A DUF1871 Domain Protein and One Antibody Fv, Swap by Swap

The target is a DUF1871 domain-containing protein from Eubacteriales: MLMKVRKIINEFDPLGLLPYAPPDEYEGEIRGIILFLEDNKGCDLAVLANQIFETFKRTLGVDAFRKSIEDCRQVAYKILSR

The binder is an antibody Fv, which starts out as: VH: QVQLVQSGAEVKKPGSSVKVSCKASGGFSLAFGFSWVRQAPGQGLEWMGWINFKNGETNYAQKFQGRVIITADESSNTAYMELNSLKSEDTAVYYCAKNSRGYDDLTGRYYYYVLSIWGQGTMVTVSS VL: DIVLTQTPLSLPVSLGDQASISCRSSQSLLHSNGNTYLHWYLQKPGQSPKLLIYKVSNRFSGVPDRFSGSGSGTDFTLKISRVEAEDLGVYFCSQSLEDPRTTFGAGTKLELK

This is the structural model for those sequences.
């Protein structure tokens, strides 16, 4: 789960930084998402998408976080897919 | 392409001030840590200070405390460094650079370490 | 402040040589979280510094595998297994133990004999 979530979140790269930074830029957000999934087993797509959106909006701020809730739904879909 | 673009070269008289700008372009955001580093001609690198773009927190090297002011404008994605009471010894190239952040699993806190994206440099010459 | 001492300050080489640059810290750079915050930058003539190695031994993206970093505690080494013309410039070690505060070594100029 952790490796899957890390890969997906790093590919998402909401600040566009990872080609130009060491690979641990989003580890805090990744950990927060993992904890949410552990505490909310069986959560649906919309719930996880909102959690991802609010996590990054809170940690990055409204001016820096330019991804939409729809972008976060695509991320959530990948995380929940087998 | 991700870039930090700095304002142009400046020639200043002793006792005046200079303000250098540094703007991120290419789709990345200056959300977190950001540093200023200078290099006098033929000399090494000297870290001047840092700002957290999100909350405005600053940390200055003791040598520059009281003379340097680092600010940020999140809405324009631009950082600024102002150096006051200029002396000839302040003649240098001034670089802005983005700190990468890491996460400490033991403390649950972010930390700011390497300078992974650098501006092109701004030459500031202080002469009579 | 934590002082970094680089040796040598000038390193004349021929292309194809192995090169080794030392950095010594005035105190241990090992953090209680298990990381060691010693980094290497290269500044080529007329360019901005660029990150080369982070946390002792991790090559930054795009850095050739002929570059390697090693060391622990207070003693660190950057090695270039086979110097190429594009490797010429000034190498700086740097530390970030008490983030965001940063100090640099004085630099080592890698230059042709």
């Amino acid at each position: 789960m952790l490796m899957k979530v890390r890969k997906i979140i790093n590919e998402f790269d909401p600040l566009g930084l990872l080609p130009y930074a060491p690979p641990d830029e989003y580890e805090g957000e990744i950990r927060g998402i993992i904890l949410f999934l552990e505490d909310n087993k069986g959560c649906d797509l919309a719930v996880l998408a909102n959690q991802i959106f609010e996590t990054f909006k809170r940690t990055l701020g409204v001016d820096a976080f330019r991804k939409s809730i729809e972008d976060c739904r695509q991320v959530a879909y990948k995380i929940l897919s087998r | 392409q991700v870039q930090l673009v700095q304002s142009g070269a400046e020639v200043k008289k002793p006792g005046s001030s200079v303000k250098v700008s540094c703007k991120a372009s290419g789709g990345f955001s200056l959300a977190f840590g950001f540093s200023w580093v200078r290099q006098a001609p033929g000399q090494g690198l000297e870290w001047m200070g840092w700002i957290n773009f999100k909350n405005g927190e600053t940390n200055y090297a003791q040598k520059f405390q009281g003379r340097v002011i680092i600010t940020a404008d999140e809405s324009s994605n631009t950082a600024y460094m102002e150096l006051n009471s200029l002396k000839s010894e302040d003649t240098a190239v001034y670089y802005c650079a983005k700190n990468s952040r890491g996460y400490d699993d033991l403390t649950g806190r972010y930390y700011y370490y390497v300078l992974s994206i650098w501006g092109q440099g701004t030459m500031v010459t202080v002469s009579s | 402040d934590i002082v970094l001492t680089q040796t040598p300050l000038s390193l004349p080489v021929s292309l194809g040589d192995q090169a080794s640059i030392s950095c010594r810290s005035s105190q241990s750079l090992l953090h209680s979280n298990g990381n060691t915050y010693l980094h290497w930058y290269l500044q080529k003539p007329g360019q901005s510094p660029k990150l080369l190695i982070y946390k002792v031994s991790n090559r930054f993206s795009g850095v050739p595998d002929r570059f390697s970093g090693s060391g622990s505690g207070t003693d660190f080494t950057l090695k270039i297994s086979r110097v190429e013309a594009e490797d010429l410039g000034v190498y700086f070690c740097s530390q970030s133990l008490e983030d965001p505060r940063t100090t640099f070594g004085a630099g080592t100029k890698l230059e042709l004999k």

Every structure here is computed, and so is every outcome: what we report is how binding is predicted to change, not a change anyone has measured.

What happens if three VH residues change at once: G to L at position 27 in CDR-H1, with R to Y at position 101 and Y to F at position 110 in CDR-H3 (counting straight along each chain)? In the starting design, G27 lightly touches the target's L15. R101 forms a salt bridge with target E29 and hydrogen bonds with E25, while Y110 rests on G28 and hydrogen-bonds to E29. The triple mutant is predicted to impair binding severely, and the model no longer settles on a confident pose. Losing the positive charge of R101 beside acidic residues may contribute, but the three swaps can't be separated.

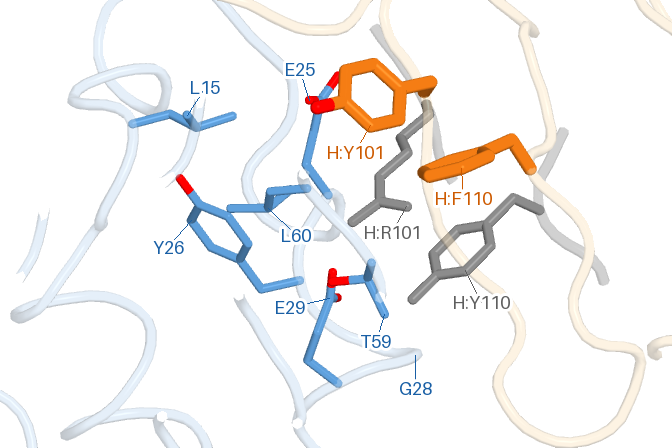
VH R101Y and Y110F, shown with target residues L15, E25, Y26, G28, E29, T59 and L60; the old side chains are gray, the new ones orange and the target's residues blue. Throughout, dashed lines are the polar contacts of just the one model drawn; the description keeps to bonds found in a majority of the models.

Does the light chain need the hydroxyl on its framework tyrosine? The next mutant carries Y to F at position 54 of VL, where the tyrosine sits against target P22. Predicted binding is essentially unchanged, so the incumbent keeps its tyrosine. F54 lies against P22 and also reaches P23. The old hydroxyl had no listed contact of its own, which probably explains why its loss matters so little.

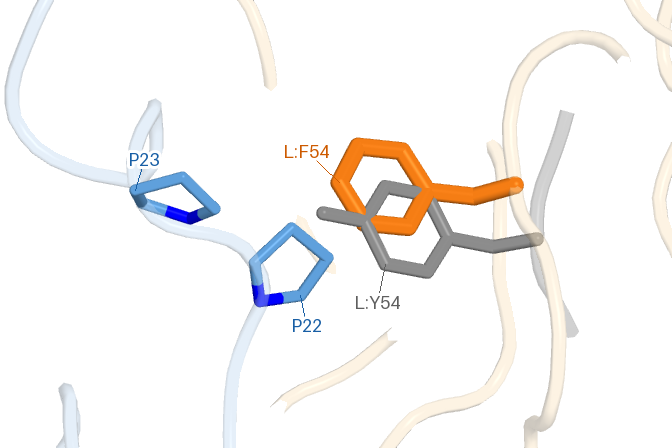
VL Y54F beside target residues P22 and P23.

What does a smaller greasy side chain do in CDR-H1? Here the swap is F to L at position 32 of VH, where the phenylalanine packs against target L15, T59 and L60. The modelled interaction gets stronger, and this mutant becomes the incumbent. Yet L32 makes only light contact with those three residues and E25, while VH Y110 gains packing against target E29. These contacts don't really explain the improvement.

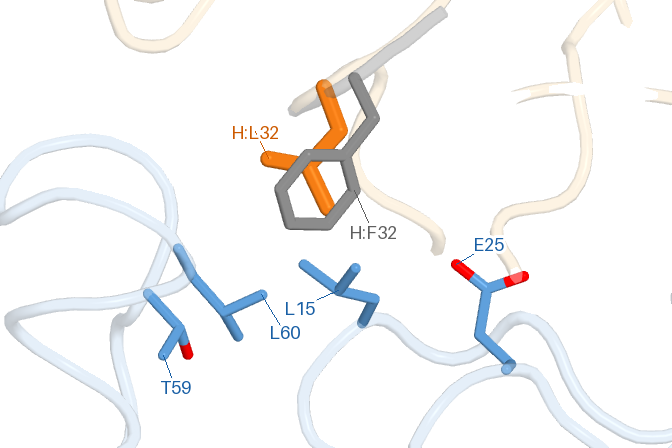
VH F32L near target residues L15, E25, T59 and L60.

Can CDR-H3 take three swaps together: G to P at position 102, Y to R at 103 and S to T at 116, all in VH? G102 just brushes target D24. Y103 lies across E27, G28 and R31, and the side chain of S116 hydrogen-bonds to the backbone of Y20. This mutant is expected to reduce affinity drastically, with no trustworthy pose left to inspect. An arginine at 103 would bring positive charge towards the target's own R31, a plausible problem, though any of the three could be responsible.

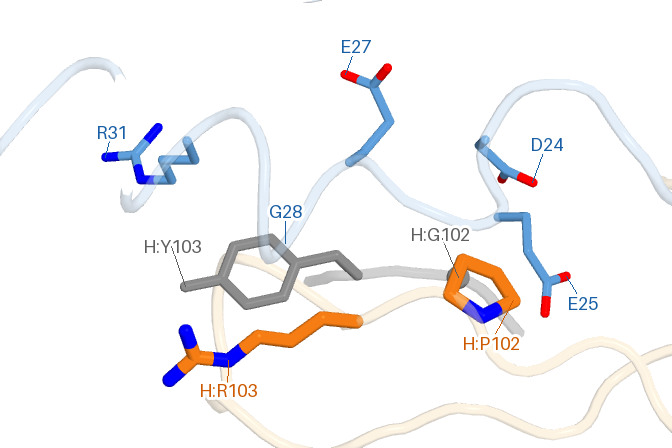
VH G102P and Y103R, with target residues D24, E25, E27, G28 and R31.

What if both chains change together? This mutant combines L to P at position 30 and L to F at position 32 in VH with F to I at position 60 in VL. L30 has no steady contact with the target, and L32 makes only light ones. In CDR-L2, F60 packs against target Y20, A21 and P22. The second swap restores the starting design's phenylalanine.

The combination is predicted to improve binding, and it takes over as the incumbent. P30 now packs against target L60 and G61, F32 rests on L15, and I60 keeps all three of its predecessor's neighbors. The whole pose also shifts: VH K98 gains a salt bridge with target E25, and the side chain of VH S29 a hydrogen bond to the backbone of L60, while VH K54 loses its bond to the backbone of R58. The new charge pairing may help, but no single swap can claim the gain.

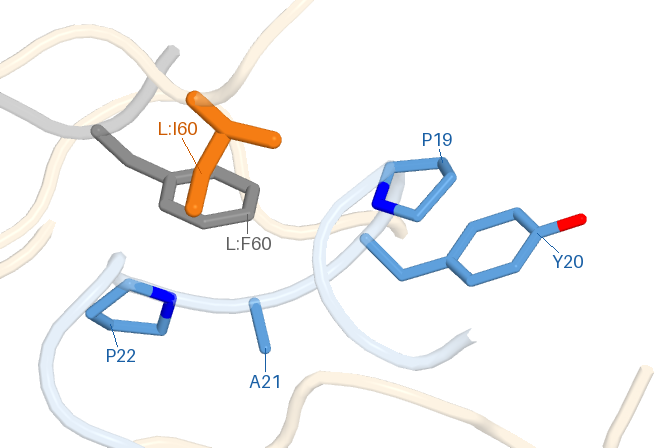
VL F60I against target residues P19, Y20, A21 and P22.

How much does that proline matter by itself? Putting leucine back, P to L at position 30 of VH, tests it alone against the packing on target L60 and G61. Predicted binding is reduced, so the proline stays. L30 only grazes T59 and L60, and the lost packing is a likely reason. In this setting, at least, proline is favored over leucine.

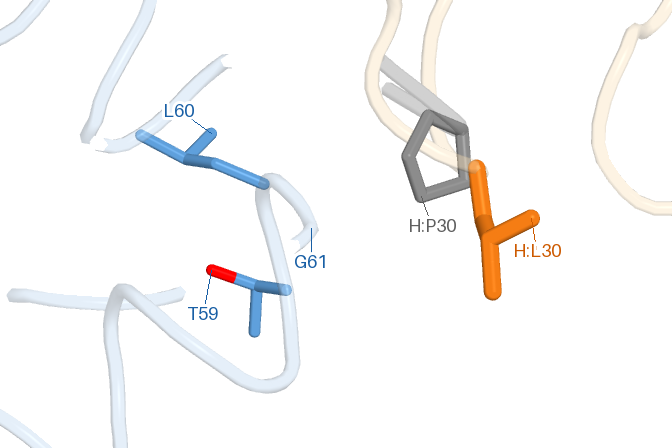
VH P30L by target residues T59, L60 and G61.

Can the patch around target P22 accept quite different side chains? The mutant has Y to T at position 113 and S to D at position 116 in VH, plus Y to M at position 54 in VL. Y113 packs on target P22 and hydrogen-bonds to D24, S116 sits against A21, and the light chain's Y54 covers P22 and P23. The modelled interaction gets much weaker, and no reliable pose emerges. Two aromatic rings disappear from around the prolines, which could well hurt, but the aspartate arrives with them and the blame can't be divided.

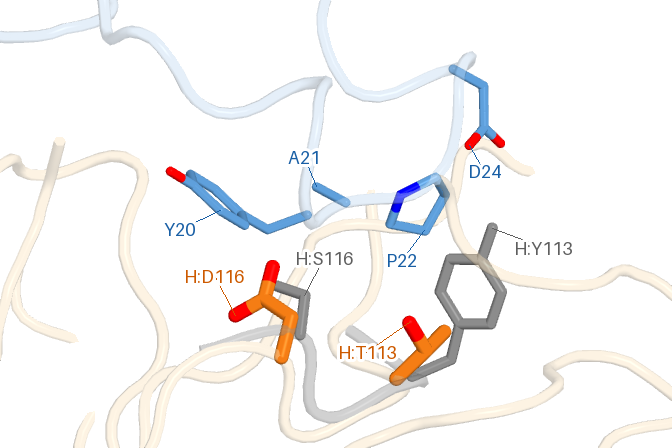
VH Y113T and S116D near target residues Y20, A21, P22 and D24.

Would a larger aromatic suit CDR-L2? This mutant swaps I to W at position 60 of VL, where the isoleucine packs against target Y20, A21 and P22. It is predicted to impair binding badly, leaving no confident placement of the new side chain. Tryptophan is larger than both the isoleucine and the phenylalanine modelled here earlier, so there may simply be too little room.

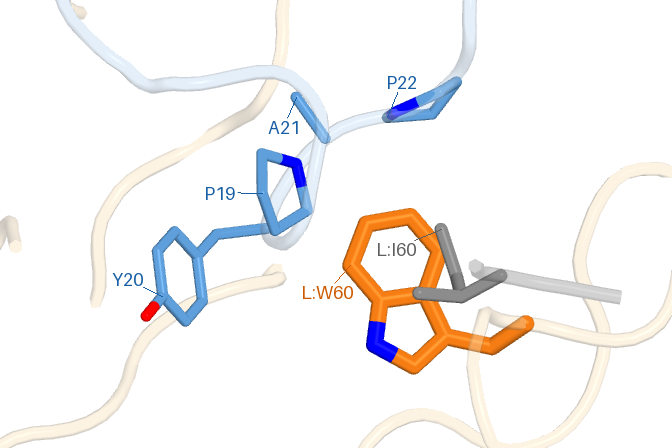
VL I60W, drawn with target residues P19, Y20, A21 and P22.

Is the hydroxyl at position 113 of VH worth having? Y to F there keeps the ring that packs on target P22 but removes the group that hydrogen-bonds to D24. The mutant is expected to enhance affinity and becomes the incumbent. F113 still packs on P22. Elsewhere, the backbone of VH Y103 now hydrogen-bonds to D24, and the side chain of VH Y110 bonds to the backbone of E25. A greasier ring may simply suit the proline better, with the lost bond partly made up by these neighbors.

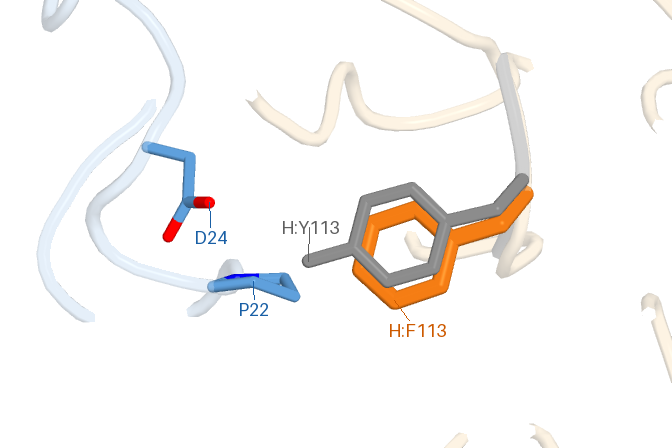
VH Y113F with target residues P22 and D24.

Could a small polar residue do proline's job in CDR-H1? The swap is P to T at position 30 of VH, where the proline packs on target L60 and G61. Predicted binding is reduced. T30 does form hydrogen bonds, from its side chain to the backbone of T59 and between its own backbone and that of L60. However, the proline's packing is gone, and nearby VH F28 loses its packing on D63 and its backbone bond with A64. Those losses may outweigh the new bonds.

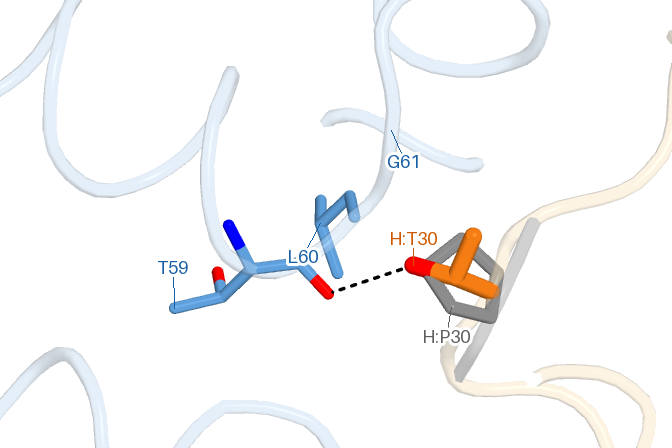
VH P30T beside target residues T59, L60 and G61.

What if the edge of the interface becomes more polar? This mutant brings G to R at position 27 and F to Q at position 28 in VH, and S to D at position 61 in VL. G27 lightly touches target D63, A64 and R66. F28 packs on D63, with backbone hydrogen bonds to D63 and A64, and the light chain's S61 packs on P19 and Y20. The mutant is predicted to impair binding severely. R27 reaches D63 but also crowds the like-charged R66, while Q28 and D61 keep only faint contacts. That charge clash and the lost packing are both plausible causes, and the swaps can't be told apart.

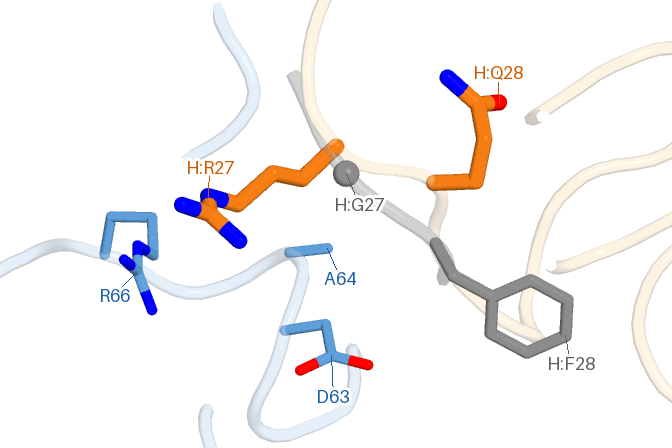
VH G27R and F28Q around target residues D63, A64 and R66.

Can a lysine stand in for the light chain's framework tyrosine? The swap is Y to K at position 54 of VL, where the ring packs on target P22. Predicted binding is sharply reduced, and the model finds no pose it trusts. Phenylalanine was tolerated here, so the likely loss is the aromatic surface against proline, which a flexible, charged chain doesn't replace.

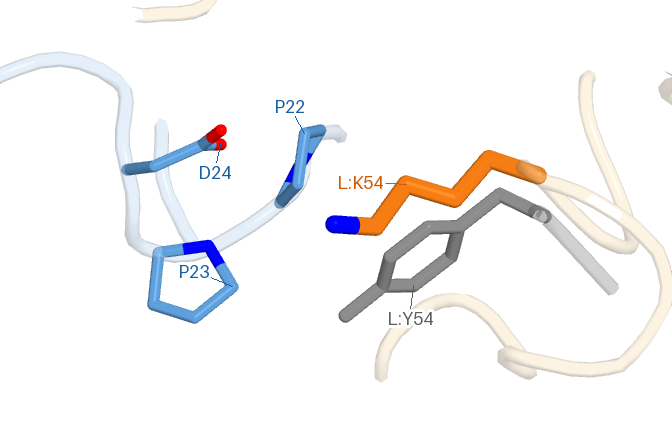
VL Y54K near target residues P22, P23 and D24.

What is left if the CDR-H1 phenylalanine loses its side chain altogether? F to G at position 28 of VH removes the ring that packs on target D63, at a spot where the backbone also bonds to D63 and A64. The modelled interaction gets far weaker. The pose shifts, G28 merely grazes L15, and VH P30 lets go of L60 and G61. With no side chain to pack, glycine probably can't hold this loop in place.

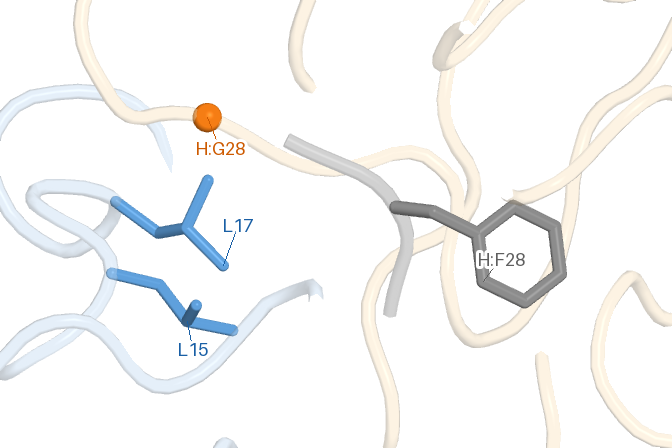
VH F28G with target residues L15 and L17, the old binder laid onto the new pose.

Does the lysine in CDR-H3 work through its grease or its charge? K to L at position 98 of VH keeps a hydrophobic chain but gives up the charge. The lysine packs on target L17 and forms a salt bridge with E25. The leucine mutant is expected to reduce affinity. L98 has only a light touch on L17, and although VH S116 and I117 now pack on Y20, the lost salt bridge is the likelier story.

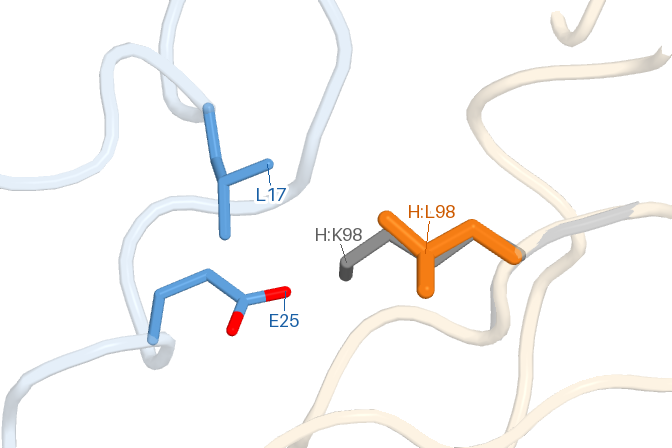
VH K98L by target residues L17 and E25.

How does a negative charge fare at the tip of the heavy chain's first loop? The swap is G to D at position 27 of VH, where the glycine lightly touches target D63, A64 and R66. The mutant is predicted to impair binding severely. The pose moves, D27 just brushes L15, and VH F28 loses both its packing on D63 and its backbone bond there. Repulsion from D63 is one possible cause, though R66 is also close by, so charge alone doesn't settle it.

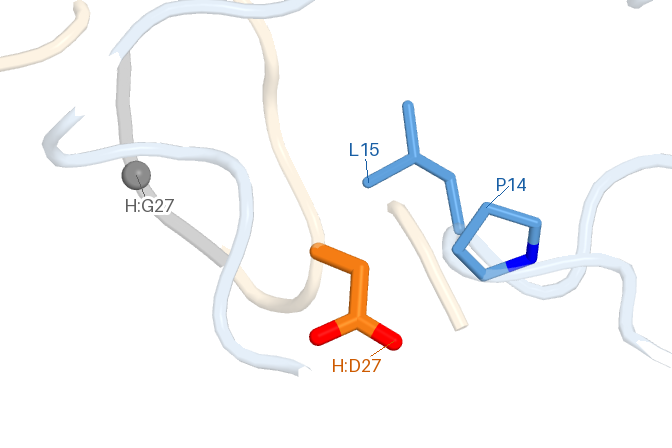
VH G27D with target residues P14 and L15, the old binder laid onto the new pose.

Could a tyrosine replace the lysine at position 98 of VH? K to Y offers a ring and a hydroxyl in place of a charge that pairs with target E25, in a chain that also packs on L17. Predicted binding is greatly reduced. On paper Y98 does the same jobs, packing on L17 and hydrogen-bonding to E25, but the pose shifts and VH F28 gives up its contacts with D63. A neutral hydrogen bond is probably a poor substitute for the salt bridge.

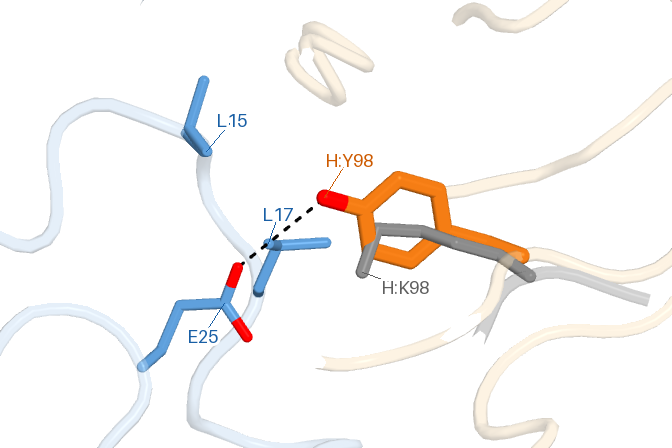
VH K98Y near target residues L15, L17 and E25.

Would a positive charge at position 28 of VH profit from the acidic D63? F to K puts one there, replacing the ring that packs on D63 while the backbone bonds to D63 and A64. The mutant is predicted to impair binding. K28 keeps every one of those contacts, so they don't explain the drop.

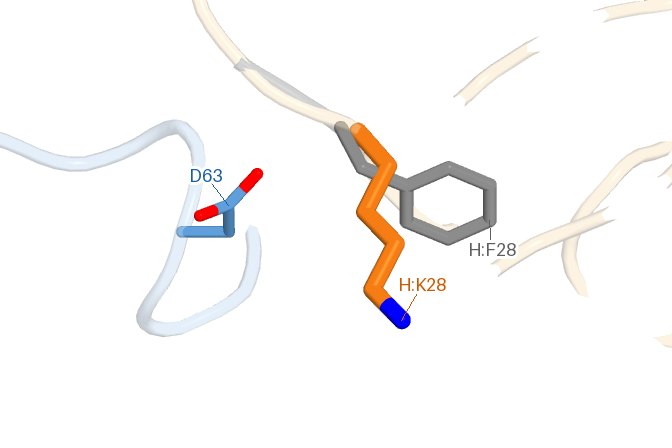
VH F28K beside target residue D63.

The overall best is therefore the mutant that brought in F113. It differs from the starting design by L to P at position 30 and Y to F at position 113 in VH, and F to I at position 60 in VL; position 32 of VH is back to its original phenylalanine. Its predicted binding is far better than the start's. The final sequence is: VH: QVQLVQSGAEVKKPGSSVKVSCKASGGFSPAFGFSWVRQAPGQGLEWMGWINFKNGETNYAQKFQGRVIITADESSNTAYMELNSLKSEDTAVYYCAKNSRGYDDLTGRYYYFVLSIWGQGTMVTVSS VL: DIVLTQTPLSLPVSLGDQASISCRSSQSLLHSNGNTYLHWYLQKPGQSPKLLIYKVSNRISGVPDRFSGSGSGTDFTLKISRVEAEDLGVYFCSQSLEDPRTTFGAGTKLELK

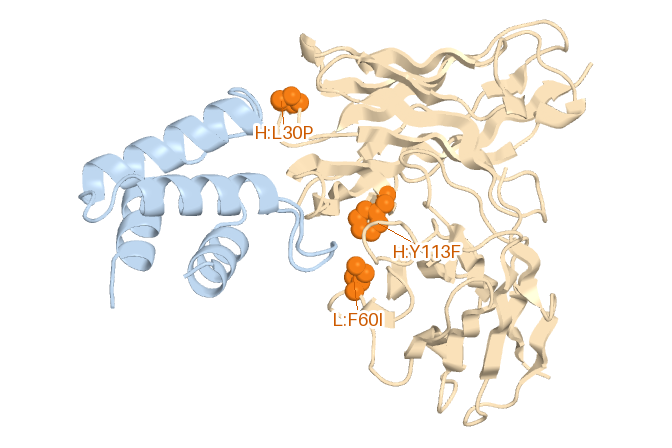
The whole final complex, with the target pale blue, the binder pale orange and the side chains that differ from the start as orange spheres.

What does this target want from a binder? Around P22, the predictions favor flat, greasy cover: phenylalanine over tyrosine at position 113 of VH, and tyrosine or phenylalanine, not lysine, at position 54 of VL. At position 60 of VL, isoleucine and phenylalanine both fit models that bind well, while tryptophan looks too big.

Near L60 and G61, proline at position 30 of VH is favored over leucine and threonine. Beside D63, phenylalanine at position 28 beats glycine and lysine, and glycine at position 27 is best left alone: aspartate fares badly there, and leucine and arginine appear only in combinations that fail. Position 32 stays open, since leucine helped at first but phenylalanine returned within a better combination.

The acidic E25 and E29 call for positive charge. Lysine at position 98 of VH is favored over leucine and tyrosine, and R101 is worth keeping, though it was only changed alongside others. The same caution covers Y103, Y110 and S116. What to avoid, on these predictions, is trading a charge that pairs with the target for a neutral group, trading aromatic cover on proline for a flexible charged chain, or counting hydrogen bonds as proof of better binding.